Q: A tyrosine on one of the target's helices sits among several binder side chains. The target is ribosomal RNA large subunit methyltransferase H, and the binder is a 68-residue minibinder.

Target: MRVRILAAGKPALAYAKSGVEEYLKRLGRYGSYDLEYLKAGDSETVSAALLERSSGNFRIAMDERGEGLATQAWADKFAALEMRGDVKAVSFLIGASDGHTPELRKTCDAVWCLSKLTMQHELALVVLLEQLYRVATLRRGEPYHR

Starting design: GPETSAEFLQRLHREVAPAVRGDPELEAEFRAVYDQLRADPELLASLSPDFREFLFRSMLEAAARRDQ

In silico complex, binder last:
Amino acid sequence: MRVRILAAGKPALAYAKSGVEEYLKRLGRYGSYDLEYLKAGDSETVSAALLERSSGNFRIAMDERGEGLATQAWADKFAALEMRGDVKAVSFLIGASDGHTPELRKTCDAVWCLSKLTMQHELALVVLLEQLYRVATLRRGEPYHR
Amino acid sequence: GPETSAEFLQRLHREVAPAVRGDPELEAEFRAVYDQLRADPELLASLSPDFREFLFRSMLEAAARRDQ
């Protein structure tokens, strides 16, 4: 099962550029993880592009309105999707700085949050990648600092 | 013992804020991260020690490279 991260705009901030590189490298040891950048833009344009680029995937929208889940719950969801056998890819969608449209949230298979507060989107990307790394190490029974 | 969330925020402010002072771009970067973490204690508490060190070092290294 492929894990895809779709994000609006490349990171400009130094910590975020370094974070993307570091955590994608770590994730590469655990499976198929890839990051694709869409053009930055307004919420409507970005949301439409995210839906188009994720067509046929299991879509998880990252949004503060979503469900906050413990790391074990993320691992359980991935195991369940893999057991189905018909999910080729899971896509995590990070939107424009002013968030997702209601239509995108309604269309996605799930809406999850990393925080109930709106998060700066470059920080959200790095926190998501670190969370995926935590999930990957948990699924293999490997230690990772809390 | 292990660094607490409060201790990490204090270290971040104590060490990074002076290092980026006078550089508007790096100040904005630091402020965006610091303010987010200070306002969101659950997110802050969820960060691993490894990720905390990554954030801290990345910002200090960016400031150090500007001085070269």

How do they meet?

A: That tyrosine, Tyr15, touches binder helices 2 and 4. Helix 4 also lies against target Tyr23 and Val126, while helix 2 and the following loop run along target Ser115 to Gln120. All structures and binding effects described here come from a prediction model, not from laboratory measurement.

Q: What does Ser58Ala/Met59Leu do to the binder?

A: Both original residues rest against target Tyr15 from helix 4. The pair is predicted to be helpful, and this becomes the working design. Ala58 and Leu59 still touch Tyr15, perhaps giving its ring a better-fitting nonpolar surface, though neither can be credited alone.

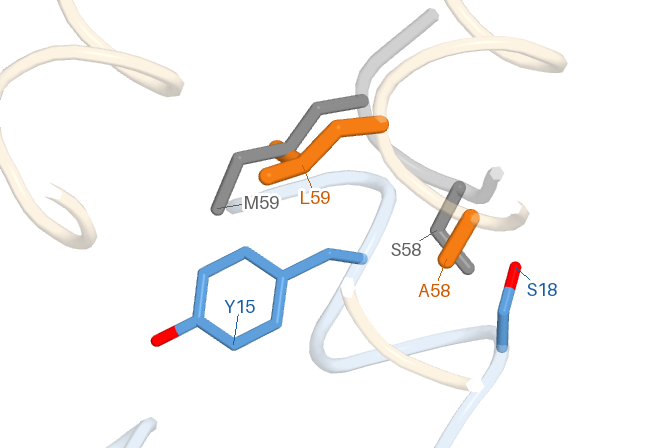
Ser58Ala/Met59Leu near target Tyr15 and Ser18, with old side chains gray, new ones orange and target residues blue. Here and below, any dashes link polar atoms that lie close in one sampled model; some don't hold up in repeat predictions, and the text doesn't count them.

Q: And Ala39Arg/Asp40His/Leu43Ile?

A: Ala39 grazes target Leu117, Asp40 touches that leucine and hydrogen-bonds to target Ser115, and Leu43 meets target Met119. The set is predicted to be very harmful. His40 and Ile43 keep the packing, but the Ser115 bond disappears, Arg39 finds no stable partner, and binder Phe51 leaves target Val127. The lost bond may help position the loop.

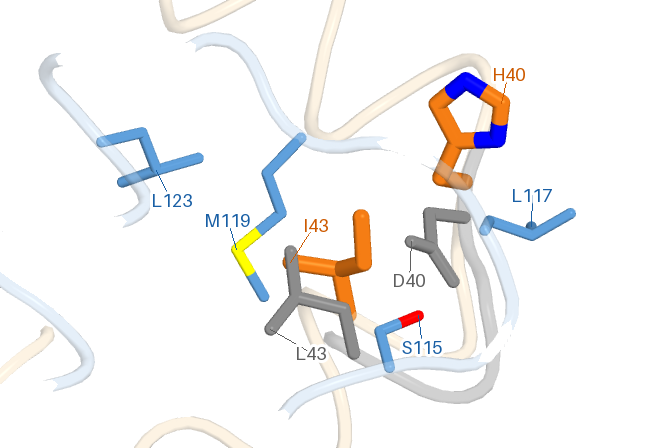
Leu43Ile and Asp40His near target Ser115, Leu117 and Met119.

Q: What about Glu29Gly/Gln36Asn/Pro49Arg/Phe54Arg?

A: Glu29 bonds to the target backbone at Ala14 and Tyr15, and Gln36 does so at Thr118 and Gln120. Pro49 brushes the target's tail, while Phe54 covers target Ser18, Gly19, Glu22 and Tyr23. These substitutions are predicted to be harmful. Of those backbone bonds, only the one to Gln120 survives, probably for lack of reach. Arg54 forms a salt bridge with target Glu22 but sits near the like charge of target Arg26.

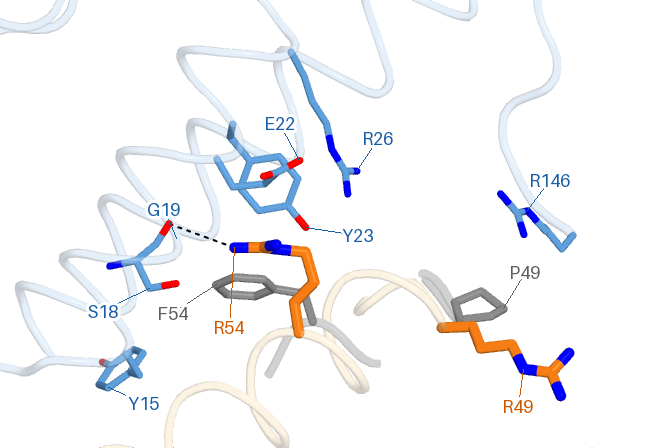
Phe54Arg and Pro49Arg with target Glu22, Arg26 and Arg146.

Q: How does Ala39Ile/Asp40Glu/Leu47Phe/Phe54Leu fare?

A: Leu47, in a loop, skims target Arg134, and the other three have the contacts just described. The prediction is that this is very harmful. Glu40 keeps the Ser115 bond, and Ile39 and Phe47 settle against target Leu117 and Val127. However, Leu54 loses target Ser18 and Tyr23, and hydrogen bonds to target Gln120, Glu130 and Tyr144 vanish elsewhere, suggesting a shifted interface.

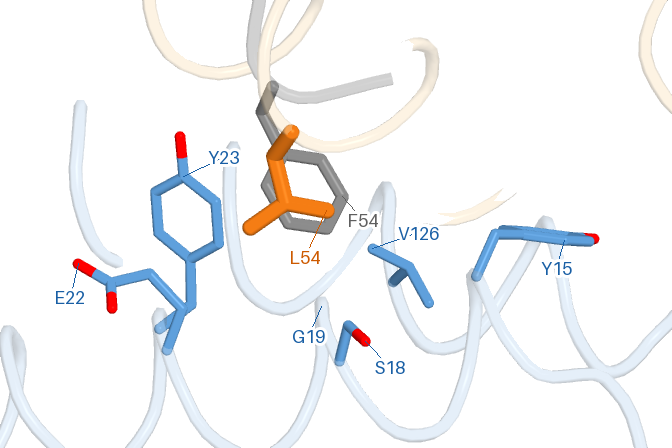
Phe54Leu beside target Ser18, Gly19, Glu22 and Tyr23.

Q: What happens with Asp40Asn/Leu47Tyr/Leu55Ile?

A: Asp40 holds target Ser115, Leu47 lies near target Arg134, and Leu55 leans on target Tyr15. Changing them is predicted to be severely harmful. The model cannot place the binder reliably, so there are no new contacts to explain why.

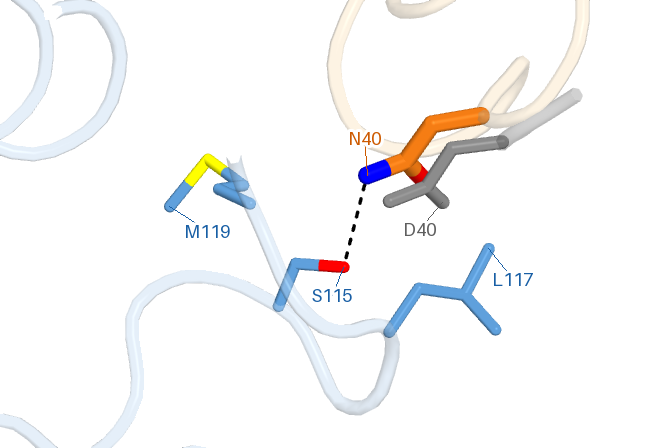
Asp40Asn with target Ser115, Leu117 and Met119.

Q: And Val33Leu/Asp40Glu/Leu55Lys?

A: Val33 and Leu55 both touch target Tyr15, with Asp40 over at target Ser115. This too is predicted to be very harmful, leaving no trustworthy arrangement. Extra bulk and a charge beside the tyrosine could be responsible, as could the longer acid at 40.

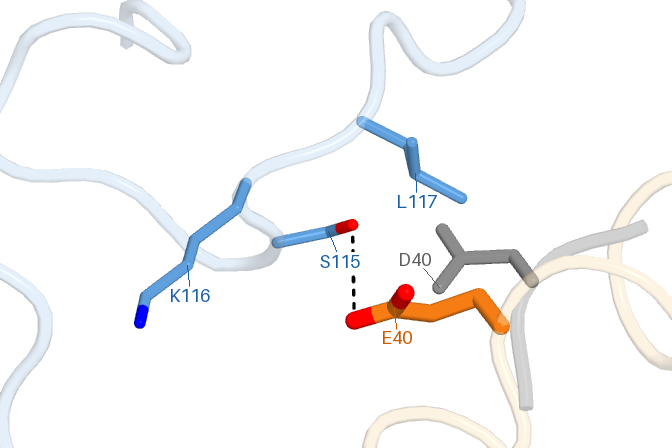
Asp40Glu with target Ser115, Lys116 and Leu117.

Q: What of Ala39Phe/Pro49Ser/Asp50Met/Phe51Ile?

A: Ala39 and Pro49 are peripheral. Asp50 forms a salt bridge with target Arg26 and bonds to target Tyr144, while Phe51 nestles among target Tyr23, Val126, Val127 and Glu130. The combination is predicted to be strongly harmful. The binder's position becomes uncertain, plausibly because a charge pair and an aromatic anchor go together.

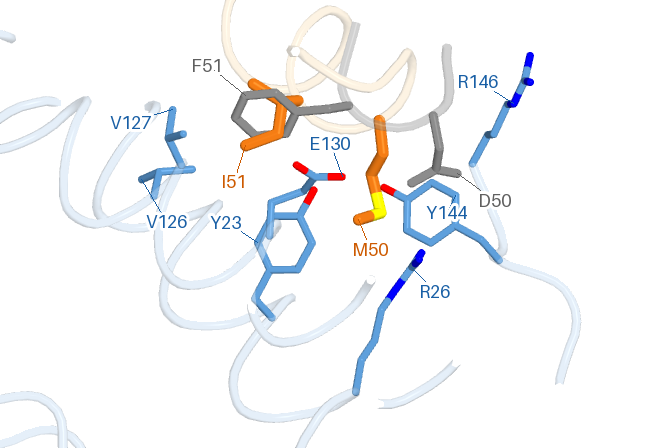
Phe51Ile and Asp50Met among target Tyr23, Arg26, Val126 and Tyr144.

Q: What does Glu27Gln/Ala32Met/Leu47Phe do?

A: Glu27 and Ala32, on helix 2, have no lasting target contact, and Leu47 only skims target Arg134. Predicted to be helpful, these substitutions enter the working design. Met32 reaches target Leu13 and Gln120, and Phe47 meets target Val127, while Gln27 stays uninvolved. The added packing may outweigh a lost bond between binder Ser48 and target Glu130.

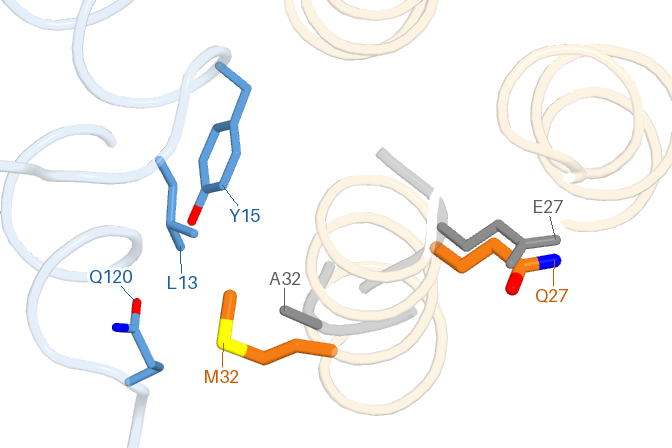
Ala32Met and Glu27Gln with target Leu13, Tyr15 and Gln120.

Q: How about Met32Ala/Gln36Leu/Ala62Ser?

A: Met32 has that new packing, Gln36 bonds to the backbone of target Thr118 and Gln120, and Ala62 grazes target Ala14. The change is predicted to be harmful. Ala32 loses contact, and Ser62 remains marginal. Leu36 lies against target Leu117 and Met119, but its side chain cannot hydrogen-bond, which likely contributes.

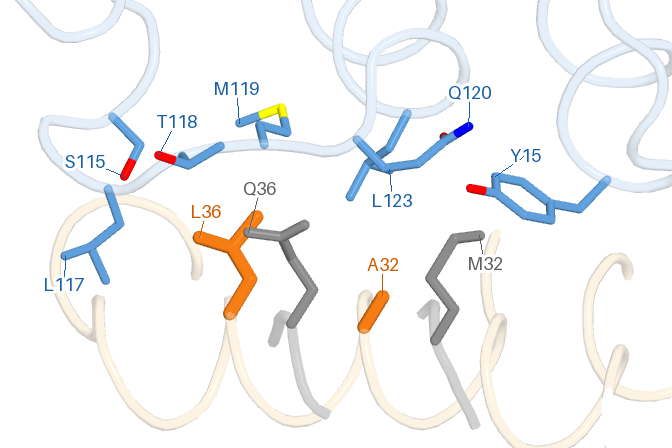
Gln36Leu and Met32Ala near target Thr118, Met119 and Gln120.

Q: And Leu12Phe/Phe47Leu/Phe56Ile/Ala63Lys?

A: Of these binder residues, only Phe47 steadily touches the target, at Val127. The set is predicted to be helpful and gives the new working design. None of the four replacements makes a lasting contact. Elsewhere, Ser48 regains target Glu130, Asp50 bonds to target Tyr23, Phe54 trades target Glu22 for Val126, and Leu55 eases off target Tyr15. The benefit may be indirect, through how the helices settle.

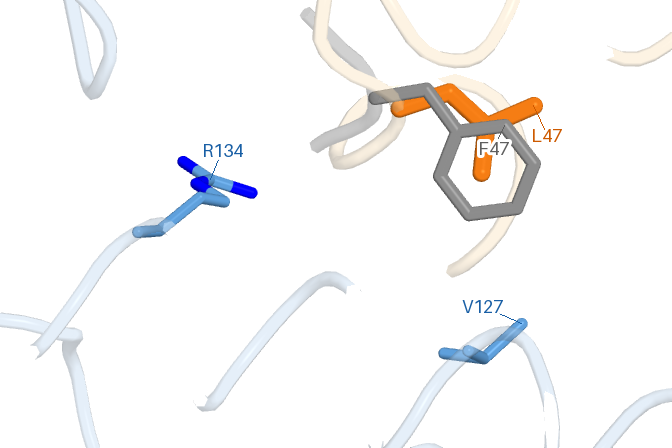
Phe47Leu with target Val127 and Arg134.

Q: What comes of Tyr34Phe/Phe51Val?

A: Tyr34 has no regular target partner, whereas Phe51 fills the patch of target Tyr23, Val126, Val127 and Glu130. The pair is predicted to be very harmful. Val51 retains only Glu130, and binder Phe54 loses Val126. Valine is probably too small here, although an effect of Phe34 on the fold cannot be excluded.

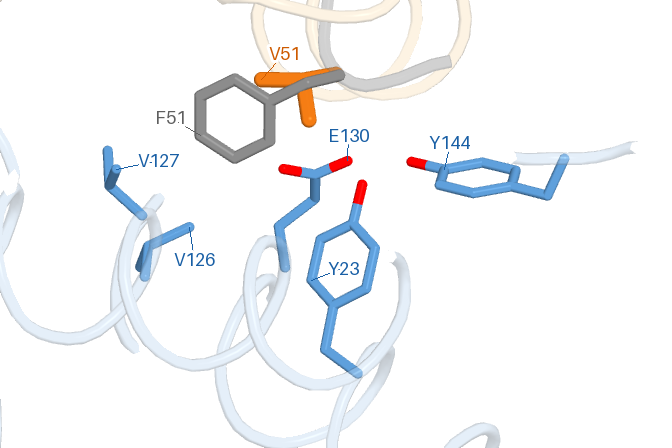
Phe51Val against target Tyr23, Val126, Val127 and Glu130.

Q: What about Phe54Ala/Leu55Phe/Leu59Pro?

A: Phe54 spans target Ser18, Gly19, Tyr23 and Val126. Leu59 rests on target Tyr15, which Leu55 now only brushes. This design's substitutions are predicted to be highly harmful. Phe55 reaches target Leu123 and Pro59 still meets Tyr15, but Ala54 hardly touches anything. Losing the ring likely leaves a gap, and proline may distort helix 4.

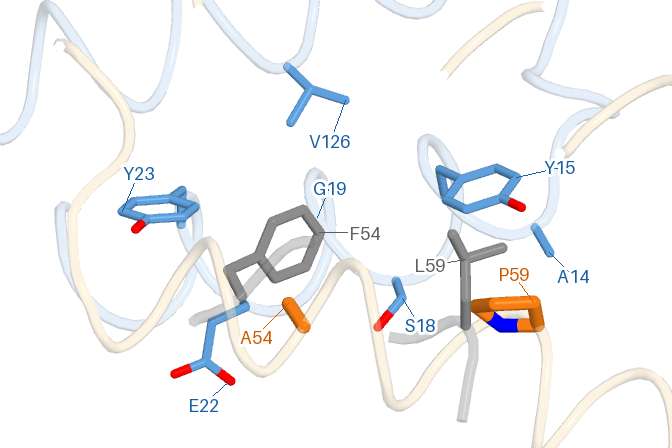
Phe54Ala and Leu59Pro near target Tyr15, Ser18 and Tyr23.

Q: And Met32Trp/Asp50Phe/Phe51Lys?

A: Met32 lies on target Leu13 and Gln120, Asp50 links target Tyr23, Arg26 and Tyr144, and Phe51 occupies its largely nonpolar patch. Replacing them is predicted to be very harmful, and no dependable complex emerges. A ring at a polar site and a charge at a greasy one are plausible mismatches.

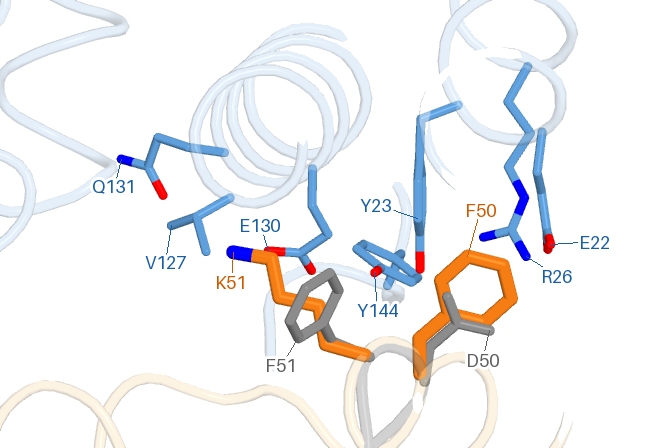
Asp50Phe and Phe51Lys, overlaid on the working design's pose, near target Tyr23, Arg26 and Val127.

Q: How does Glu29Tyr/Asp40Glu/Ser48Asn turn out?

A: All three originals hydrogen-bond to the target: Glu29 to the Ala14 and Tyr15 backbone, Asp40 to Ser115, and Ser48 to Glu130. The trio is predicted to be severely harmful. Placement is unreliable, so disruption of those bonds is only an inference.

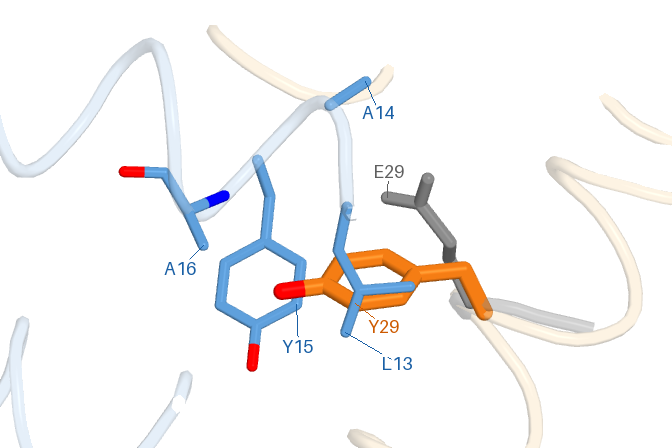
Glu29Tyr, overlaid on the working design's pose, beside target Leu13, Ala14 and Tyr15.

Q: And Glu29Arg/Asp40Glu/Arg65Lys?

A: The two acids have those same bonds, and Arg65 grazes target Ser18. Again the change is predicted to be very harmful, with the docking unresolved. Glu29 probably accepts bonds from backbone amides at the start of a target helix, a role arginine's side chain cannot fill, but Glu40 may share the blame.

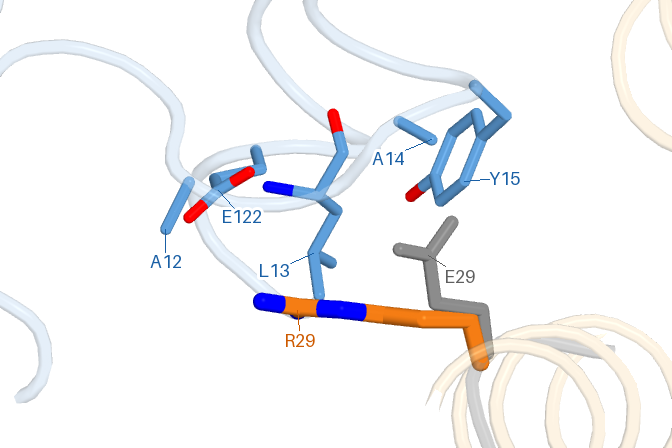
Glu29Arg, overlaid on the working design's pose, near target Ala14, Tyr15 and Glu122.

Q: What does Glu29Ala/Asp50Glu do?

A: Glu29 grips that backbone, and Asp50 joins target Tyr23, Arg26 and Tyr144. The pair is predicted to be strongly harmful. Ala29 merely touches target Leu13, and Glu50 touches Tyr144, with the polar links gone at both positions. Keeping the charge at 50 seems insufficient to preserve the geometry, though the two effects cannot be separated.

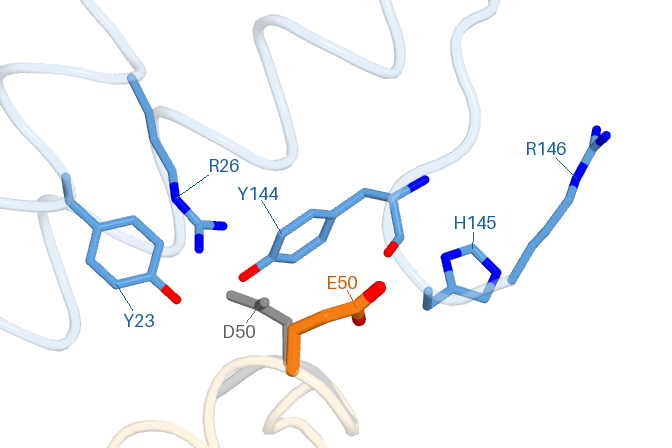
Asp50Glu among target Tyr23, Arg26 and Tyr144.

Q: What about Glu29Leu/Gln36Met/Leu59Asn/Ala62Ile?

A: Glu29 and Gln36 bond to the target backbone, Leu59 contacts target Tyr15, and Ala62 brushes target Ala14. These are predicted to be very harmful together. The model finds no convincing fit, perhaps because both backbone-binding side chains become nonpolar while a partner of Tyr15 becomes polar.

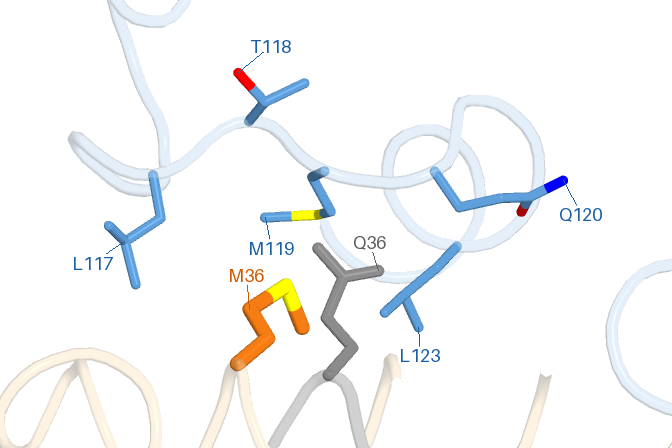
Gln36Met with target Thr118, Met119, Gln120 and Leu123.

Q: And Met32Leu/Ala58Ser?

A: Met32 touches target Leu13 and Gln120, and Ala58 touches target Tyr15. The pair is predicted to be harmless, making essentially no difference, so the working design stays. Leu32 keeps Gln120 and Ser58 keeps Tyr15, suggesting some latitude at both positions.

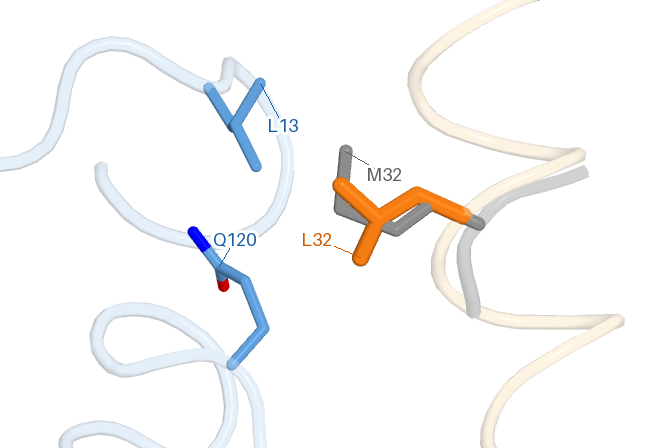
Met32Leu beside target Leu13 and Gln120.

Q: Which design is best overall?

A: The working design carrying Leu12Phe/Glu27Gln/Ala32Met/Phe56Ile/Ser58Ala/Met59Leu/Ala63Lys, with position 47 back to leucine. It is predicted to be far better than the start, and its interface is modelled confidently.

Its sequence: GPETSAEFLQRFHREVAPAVRGDPELQAEFRMVYDQLRADPELLASLSPDFREFLIRALLEAKARRDQ

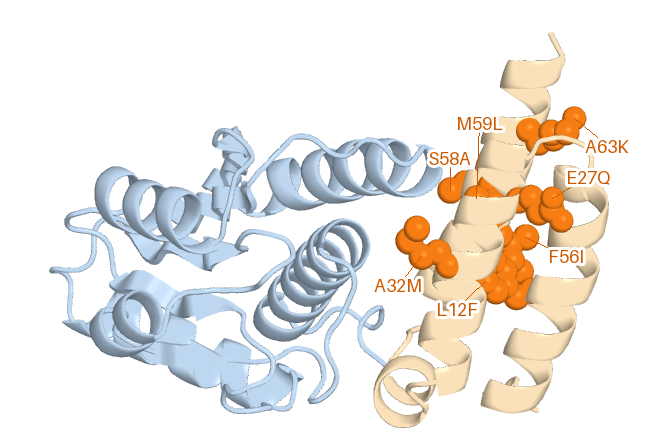
The whole final complex, with the target pale blue, the binder pale orange and side chains that differ from the start as orange spheres.

Q: So what does this target want from a binder?

A: The predictions favor aromatic rings at binder positions 51 and 54, covering the surface around target Tyr23 and Val126. They also favor compact or aliphatic side chains at 33, 58 and 59 around target Tyr15, and methionine or leucine at 32 beside target Gln120.

Around that packing, they favor polar groups of the proper reach: Glu29 and Gln36 for the target backbone, Asp40 for target Ser115, Ser48 for target Glu130, and Asp50 for target Tyr23, Arg26 and Tyr144. Because substitutions come in groups, each preference is an inference. The changes the predictions argue against are shrinking the two rings, putting positive charge in their place, and replacing Glu29, Gln36, Asp40 or Asp50, even when an aspartate only lengthens to glutamate.